The target was a GrpB domain from Paenibacillus, a predicted nucleotidyltransferase of the UPF0157 family.

Target sequence: MEQVIVSEYNPEWKKQYEDERVKISEALQDILMTIEHIGSTSVPGLGAKPIIDMMVGVMDLDQVGQEQIDRLMKIGYEYVHKPDFPERKFFRKGKWRAGTHHLHIYEMSGAQWRNNMLFRNYLRNHADTLAQYYQLKKELEARHKHDRVQYTAGKETFIQEVINKATEEFGAGR

Starting minibinder: QDDDDDDELSEEYLKRFLAAYREAKSRGASIKELIKAIKILAGGNPDLFRFLYNILQDFVSENDIF

This is the structural model for those sequences.
């Protein structure tokens, strides 16, 4: 049974991202428009589940073909095929339940790209909101220690409020 | 025999879960609404609900970026 774990911010998360950024940029250099560290581990001072979330922006998801999948496999990223979710190609590195990195490939024009950037950038610029979010996550961790669905559901309203505020402050897509 | 029935039943409910998820997602539905949908899909069967809920946990972990 998986336990929900919210760790204090670890400065090594930046290095863990950068090490993989170099490898992924090499593997996908023919299609990659940009790569970003996203999610809570990308916000200095924010405690989080210790999984490094990254996103690669491409012009068209169809550019991610078997050749690109094979190159990512060679650097440890397993493709997780989700035909019912066509807006993203998802890869993971590490053992099941002990994984270290999640790679999300999105089209740059899509809402998932925009919302990830808005969330990260807002929290990087708003320490009061960062502190509120960390406190919320700790409360949810304690309440839903063995229920990741309820933990994640409990964050939804807060996350949407952050994205709304970020949209007002930065405009869409910043 | 029981294994075959369980496999067919599980695959059928997985397909129905994915359909409910896509429908809810197209409406902008939350995870709380997804939980409600799998309660309806399970039809009061607690073992089926538990099965669908465990599948939902896998999907949630892959999408819990924030």
């Amino acid at each position: 049974m998986e336990q929900v774990i919210v760790s204090e911010y670890n400065p090594e998360w930046k290095k863990q991202y950068e090490d993989e950024r170099v490898k992924i940029s090499e593997a996908l250099q023919d299609i990659l428009m940009t790569i970003e560290h996203i999610g809570s581990t990308s916000v200095p001072g924010l405690g989080a589940k210790p999984i490094i979330d990254m996103m690669v922006g491409v012009m068209d998801l169809d550019q991610v073909g078997q050749e690109q999948i094979d190159r990512l496999m060679k650097i440890g990223y397993e493709y997780v095929h989700k035909p019912d979710f066509p807006e993203r190609k998802f890869f993971r590195k590490g053992k099941w339940r002990a994984g270290t990195h999640h790679l999300h490939i999105y089209e740059m024009s899509g809402a998932q790209w925009r919302n990830n950037m808005l969330f990260r950038n807002y929290l990087r610029n708003h320490a009061d909101t960062l502190a509120q979010y960390y406190q919320l996550k700790k409360e949810l961790e304690a309440r839903h220690k063995h229920d990741r669905v309820q933990y994640t559901a409990g964050k939804e309203t807060f996350i949407q409020e952050v994205i709304n505020k970020a949209t007002e402050e930065f405009g869409a897509g910043r | 025999q029981d294994d075959d029935d369980d496999d067919e039943l599980s695959e059928e409910y997985l397909k129905r879960f994915l359909a409910a998820y896509r429908e809810a997602k197209s409406r902008g539905a939350s995870i709380k609404e997804l939980i409600k949908a799998i309660k309806i899909l399970a039809g009061g069967n607690p073992d089926l609900f538990r099965f669908l809920y465990n599948i939902l946990q896998d999907f949630v972990s892959e999408n819990d970026i924030f």

All structures and binding outcomes here were computed rather than measured, with designs compared by a model's score for the interface.

The first step, Ile31Thr/Ser61Tyr/Asn63Asp, was predicted to bind better than the starting design. In binder helix 2, Thr31 kept a backbone hydrogen bond to target Glu156 and added one through its hydroxyl. In helix 3, Tyr61 lay against target Lys49, Arg97 and Arg148, a surface the small serine had hardly reached, and Asp63 turned a hydrogen bond with target Arg88 into a salt bridge. Any of the three could have contributed, and together they defined the parent for the next step.

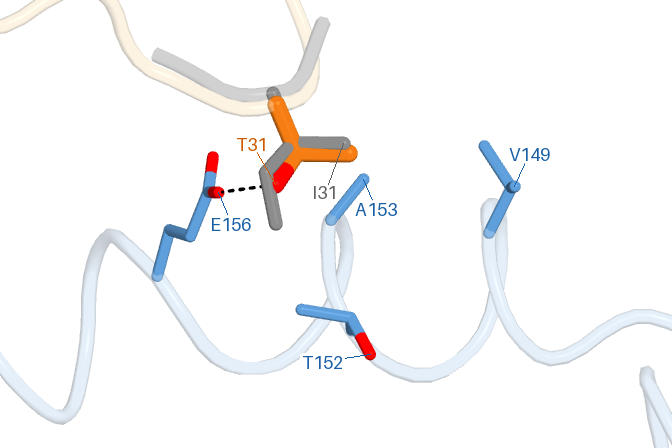
Ile31Thr near target Val149, Thr152, Ala153 and Glu156, with the old side chain in gray, the new one in orange and target residues in blue. The close-ups each come from a single predicted structure, whose polar contacts are dashed; the discussion ignores those that don't recur across predictions.

Tyr21Lys/Ile35Leu/Phe59Ile was about level with the parent by the score. Lys21, in helix 1, formed a salt bridge with target Asp84 where the parent's tyrosine had no stable contact. In helix 2, Leu35 gave up the isoleucine's packing against target Val149 and only grazed Gln150, while neither residue at position 59 held on to the target. Gains and losses may have cancelled, and the parent was retained.

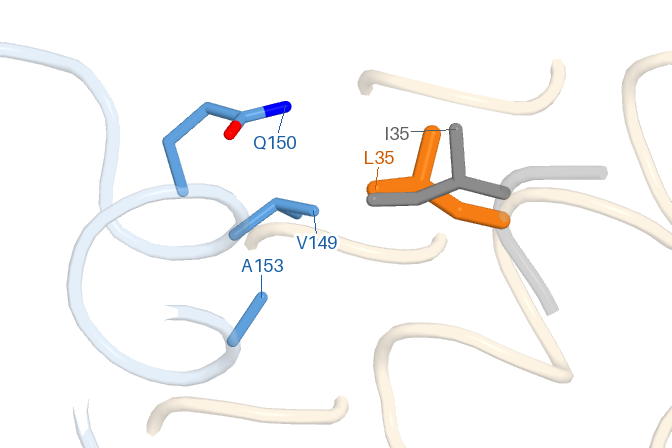
Ile35Leu beside target Val149, Gln150 and Ala153.

Phe59Ile on its own was favored by the calculation and was carried forward. Neither side chain at this helix 3 position made lasting contact with the target, but binder Asp64 gained a hydrogen bond to target Thr152. The benefit was probably indirect, perhaps because the smaller side chain let the end of the binder settle differently.

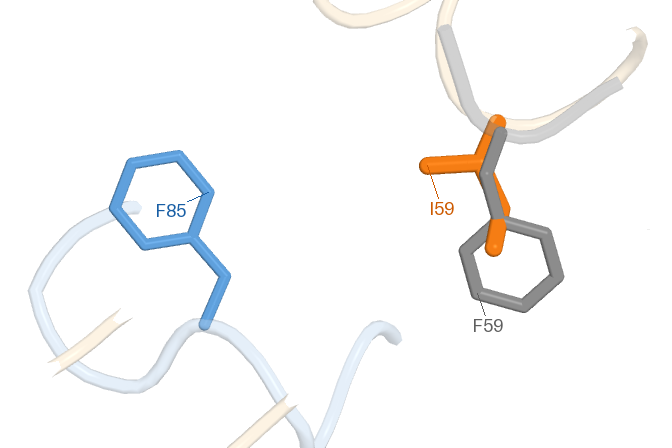
Phe59Ile with target Phe85.

Arg22Ala/Gln57Ser/Ile65Val was expected to enhance affinity and became the parent. Ala22, in helix 1, still touched target Asp84, and Val65, in the C-terminal loop, met the same target residues as the isoleucine: Ile38, Asp53 and His104. Ser57, in helix 3, lost the glutamine's hydrogen bonds to target Asp147 and to the backbone of Arg148 and Val149. Elsewhere, binder Asp63 gained contact with target Phe85 and binder Val60 lost contact with target Val149. These changes did not readily explain the gain, though they suggested that the glutamine's hydrogen bonds were dispensable.

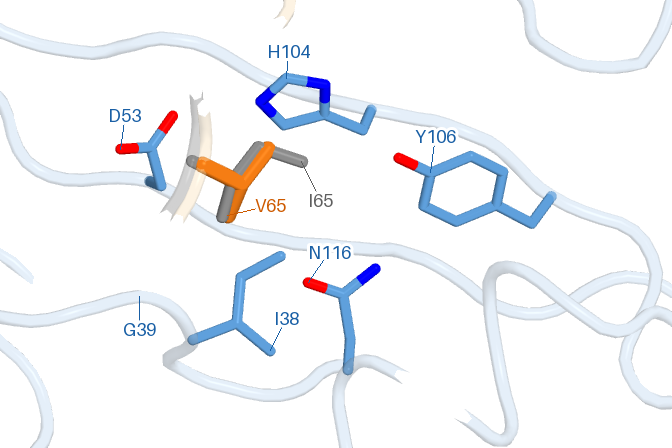
Ile65Val among target residues including Ile38, Asp53 and His104.

Asp3Pro was predicted to be harmless but no improvement, so the parent stayed. Position 3 lay at the start of helix 1 and did not engage the target in either form. Proline is often tolerated in a helix's first turn, which may explain the indifference.

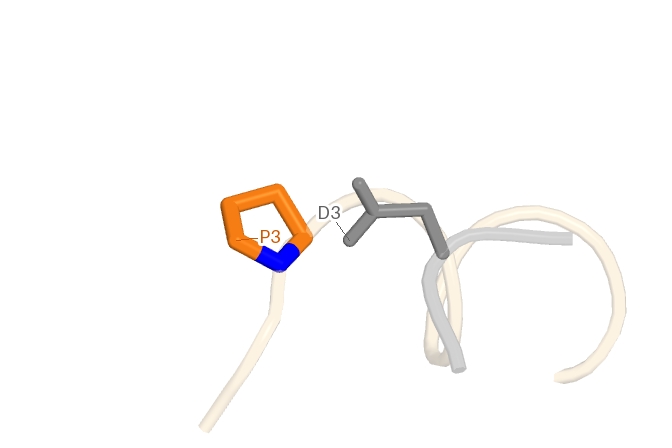
Asp3Pro, with the old binder laid onto the new pose and no target residue close enough to draw.

With Ser30Thr, predicted binding was essentially unchanged, and the substitution was not kept. Both serine and threonine, in the loop before helix 2, only brushed target Glu156. The added methyl group apparently found nothing useful to rest against.

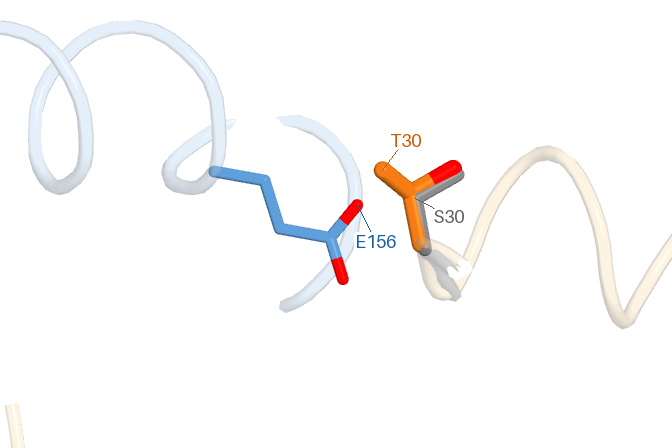
Ser30Thr next to target Glu156.

Leu18Ile/Ile35Arg/Phe66Leu was far inferior by the score and was dropped. The model could not place this variant reliably, leaving only the parent's contacts to interpret. There, Leu18 had touched target Asp84, Ile35 had covered target Val149, and the terminal Phe66 had nestled against target Asn116, Phe119 and Ile159. Putting a charge against a valine or removing the aromatic ring from a largely hydrophobic site could each have been costly, but this step did not separate the three substitutions.

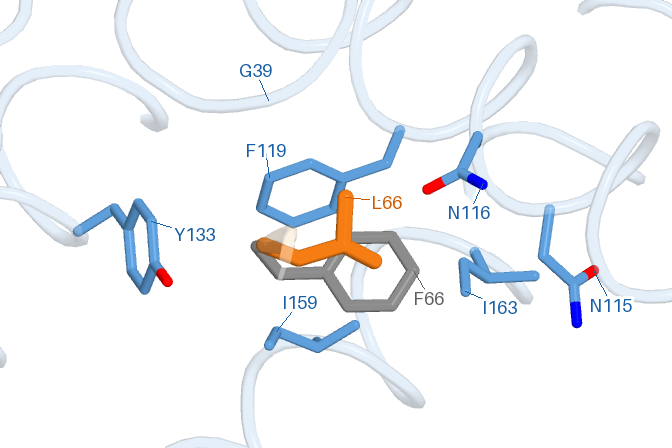
Phe66Leu among target residues including Asn116, Phe119, Tyr133 and Ile159.

The calculation was indifferent to Ser26Lys, and the parent stood. The helix 1 serine had no regular partner on the target, and the longer lysine only just reached target Glu87. Although the charges were complementary, no stable salt bridge formed.

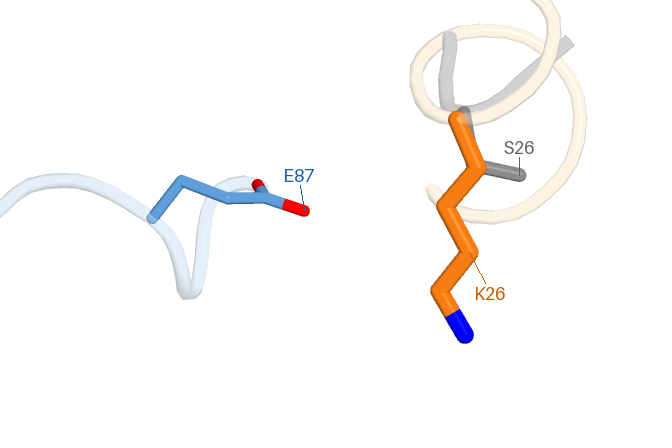
Ser26Lys and target Glu87.

Glu62Val was expected to reduce affinity and was set aside. Near the end of helix 3, the glutamate had formed salt bridges with target Lys82 and Arg92 while lying against Phe90 and Trp96. Valine kept the contacts with the aromatic residues but could not pair with the basic ones. Small shifts elsewhere, including a new hydrogen bond from binder Ser57 to target Arg97, apparently did not make up for the missing charge.

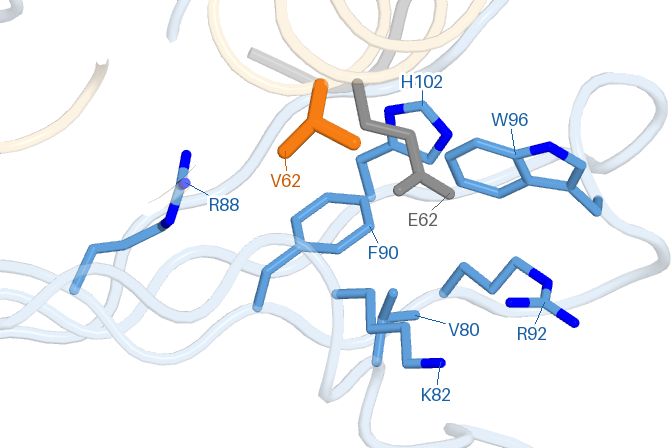
Glu62Val among target residues including Lys82, Phe90, Arg92 and Trp96.

The calculation disfavored Asp63Gln, leaving the parent in place. The aspartate had formed a salt bridge with target Arg88 while sitting close to the like charge of target Asp84. Glutamine still touched target Phe85, but it removed both the attraction and the repulsion. The result suggested that the salt bridge was worth more than relief from the neighboring acid, although binder Glu62 and Asp64 also lost some packing.

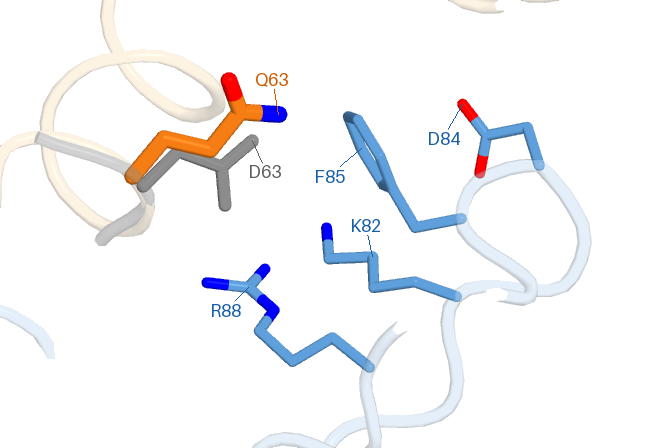
Asp63Gln with target Lys82, Asp84, Phe85 and Arg88.

Leu9Ile/Glu12Val/Glu33Gln was predicted to bind much worse and was discarded. No dependable model of the complex emerged, yet none of the original residues, at positions 9 and 12 in helix 1 and 33 in helix 2, had been in steady contact with the target. The contacts therefore offered no explanation. Possibly the two beta-branched residues destabilized helix 1, or the loss of two negative charges mattered.

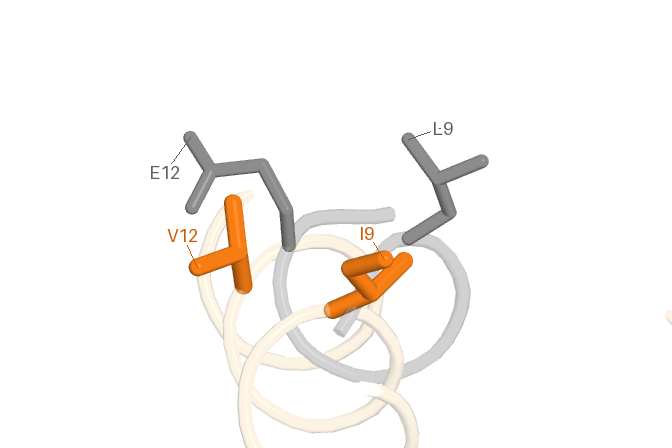
Leu9Ile and Glu12Val, with the variant laid onto the parent's pose and no target residue near enough to show.

Glu62Tyr was predicted to be very harmful and was not adopted. The tyrosine was well supplied with contacts: it rested against target Phe90, Trp96 and His102 and formed hydrogen bonds to Arg92 and the backbone of Arg97. Like valine, however, it lacked the salt bridges to target Lys82 and Arg92. This site seemed to need a negative charge more than extra surface, and the ring's bulk may have added to the penalty.

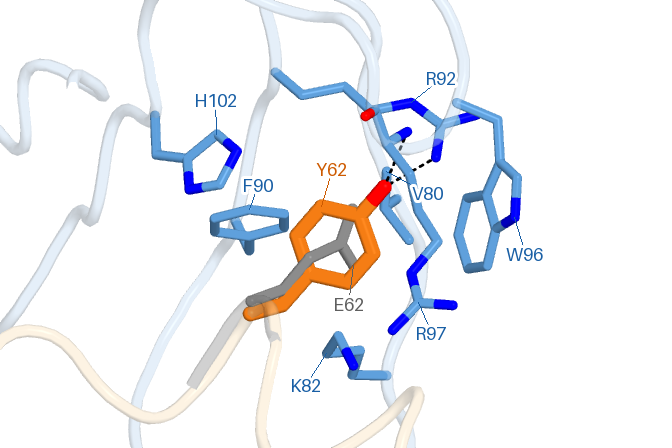
Glu62Tyr among target residues including Lys82, Phe90, Arg92, Trp96, Arg97 and His102.

By the score, Ile59His was inferior to the parent, which was kept. The isoleucine had only skimmed target Asp84, whereas histidine formed a hydrogen bond to it, and binder Asp63 gained a salt bridge with target Lys82. These added contacts did not account for the decline. Since isoleucine outranked both phenylalanine and histidine, a compact aliphatic side chain may have suited this position better than a ring.

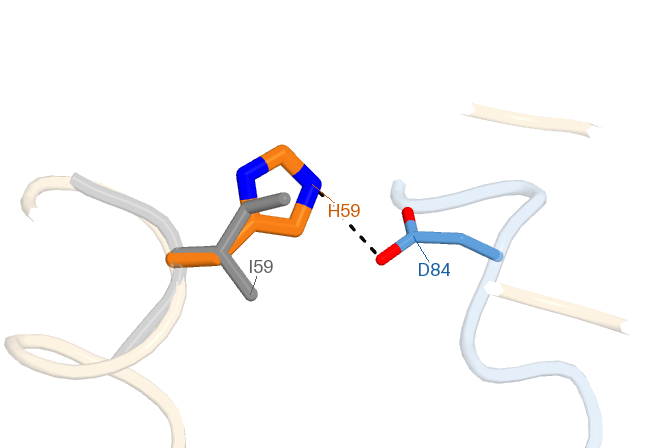
Ile59His beside target Asp84.

Ile40Thr came out neutral in the calculation and was not carried forward. Neither residue at this helix 2 position engaged the target, consistent with a smaller, more polar side chain making little difference.

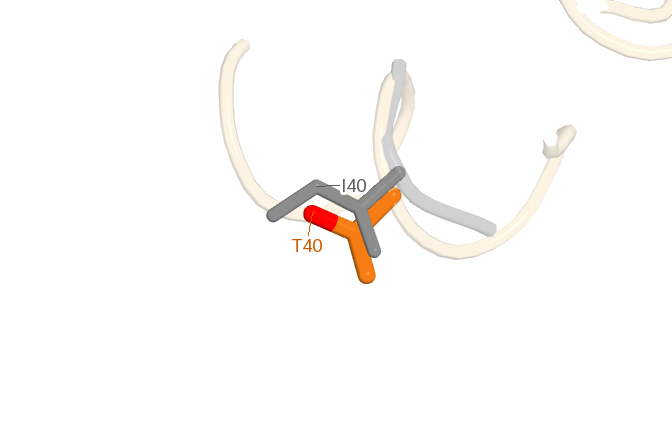
Ile40Thr, with no target residue within drawing range.

Asp58Glu/Tyr61Arg/Phe66Gln was expected to reduce affinity sharply and was rejected. Its position on the target was too uncertain to assign new contacts. In the parent, Asp58 had paired with target Arg97, and Tyr61 had lain among target Lys49, Trp96, Arg97 and Arg148, a basic patch likely to repel an arginine. Glutamine at position 66 also put a polar group in place of a hydrophobic ring. Both variants lacking Phe66 fared badly, but each carried other substitutions, so its role remained an inference.

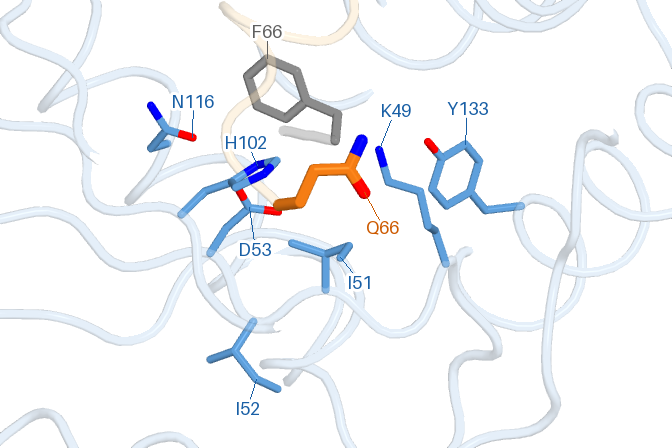
Phe66Gln, with the variant laid onto the parent's pose, near target residues including Lys49, Asp53, Asn116 and Tyr133.

Glu62Pro was strongly disfavored by the calculation, and the parent remained. The model found no trustworthy bound arrangement. Proline removed the carboxylate that had paired with target Lys82 and Arg92, and its constrained backbone probably also distorted the end of helix 3, where neighboring binder residues made much of the interface.

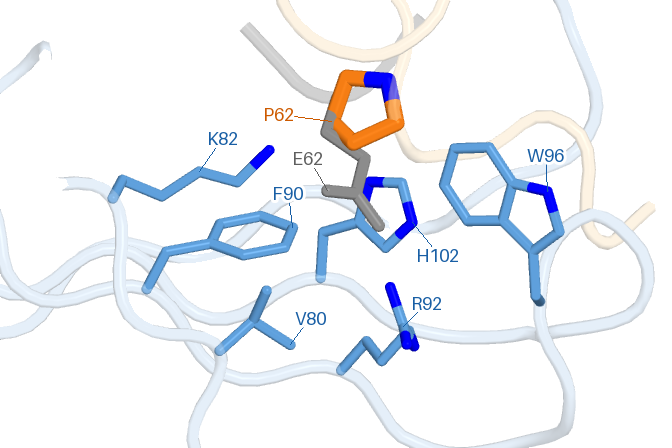
Glu62Pro, with the variant laid onto the parent's pose, near target residues including Lys82, Phe90, Arg92 and Trp96.

Val60Leu was predicted to be helpful and was kept. The helix 3 valine had rested against target Arg148 and Thr152. Leucine preserved those contacts and also reached target Val149, restoring a contact lost in the fourth step. Its longer side chain plausibly filled the space better, and leucine's greater preference for helices may have helped too.

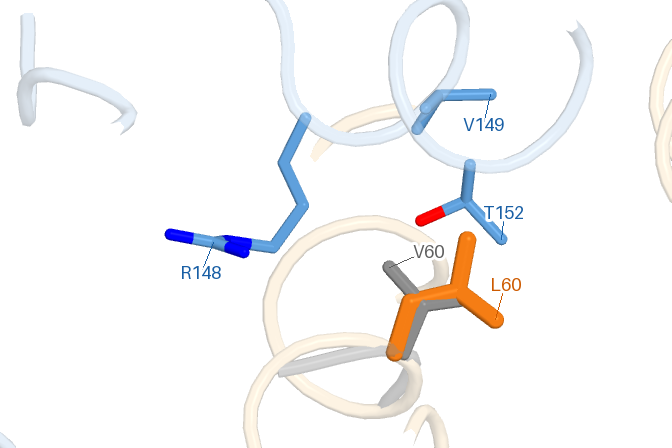
Val60Leu against target Arg148, Val149 and Thr152.

The best design overall thus carried Arg22Ala/Ile31Thr/Gln57Ser/Phe59Ile/Val60Leu/Ser61Tyr/Asn63Asp/Ile65Val. It was predicted to bind far better than the starting design, and its interface was modelled with confidence.

Final sequence: QDDDDDDELSEEYLKRFLAAYAEAKSRGASTKELIKAIKILAGGNPDLFRFLYNILSDILYEDDVF

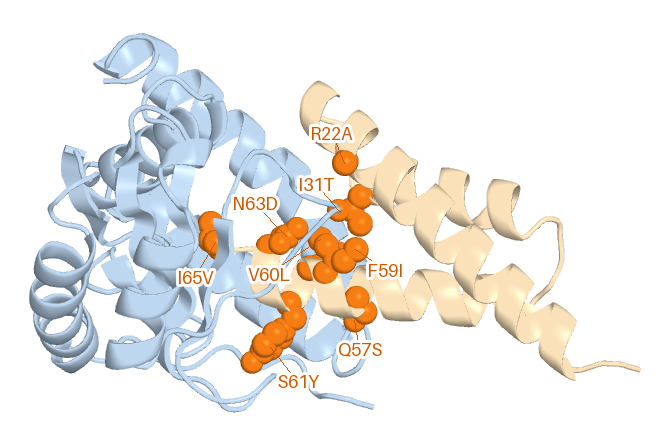
The whole final complex, with the target in pale blue, the binder in pale orange and side chains that differ from the start as orange spheres.

For this target, the predictions favored an interface carried mainly by the end of helix 3 and the C-terminal loop, with acidic side chains facing basic target residues. The clearest cases, each tested singly, were binder Glu62 with target Lys82 and Arg92, and binder Asp63 with target Arg88. Binder Asp58 and Asp64 formed similar pairs with target Arg97 and Lys155, respectively, but were not tested alone.

Around those charges, the predictions favored well-fitted nonpolar groups: binder Leu60 on target Val149, alongside binder Ile35, Tyr53 and Leu56, and isoleucine rather than a ring at position 59. Support was less direct for aromatic residues at binder positions 61 and 66, a small hydrophobic residue at 65, and a hydroxyl at 31 facing target Glu156, since these changed only in combination. Single substitutions at peripheral positions 3, 26, 30 and 40 made little difference. The calculations argued against trading the salt bridges at 62 or 63 for neutral contacts, placing proline at 62, or assuming that several residues away from the interface could safely be changed together.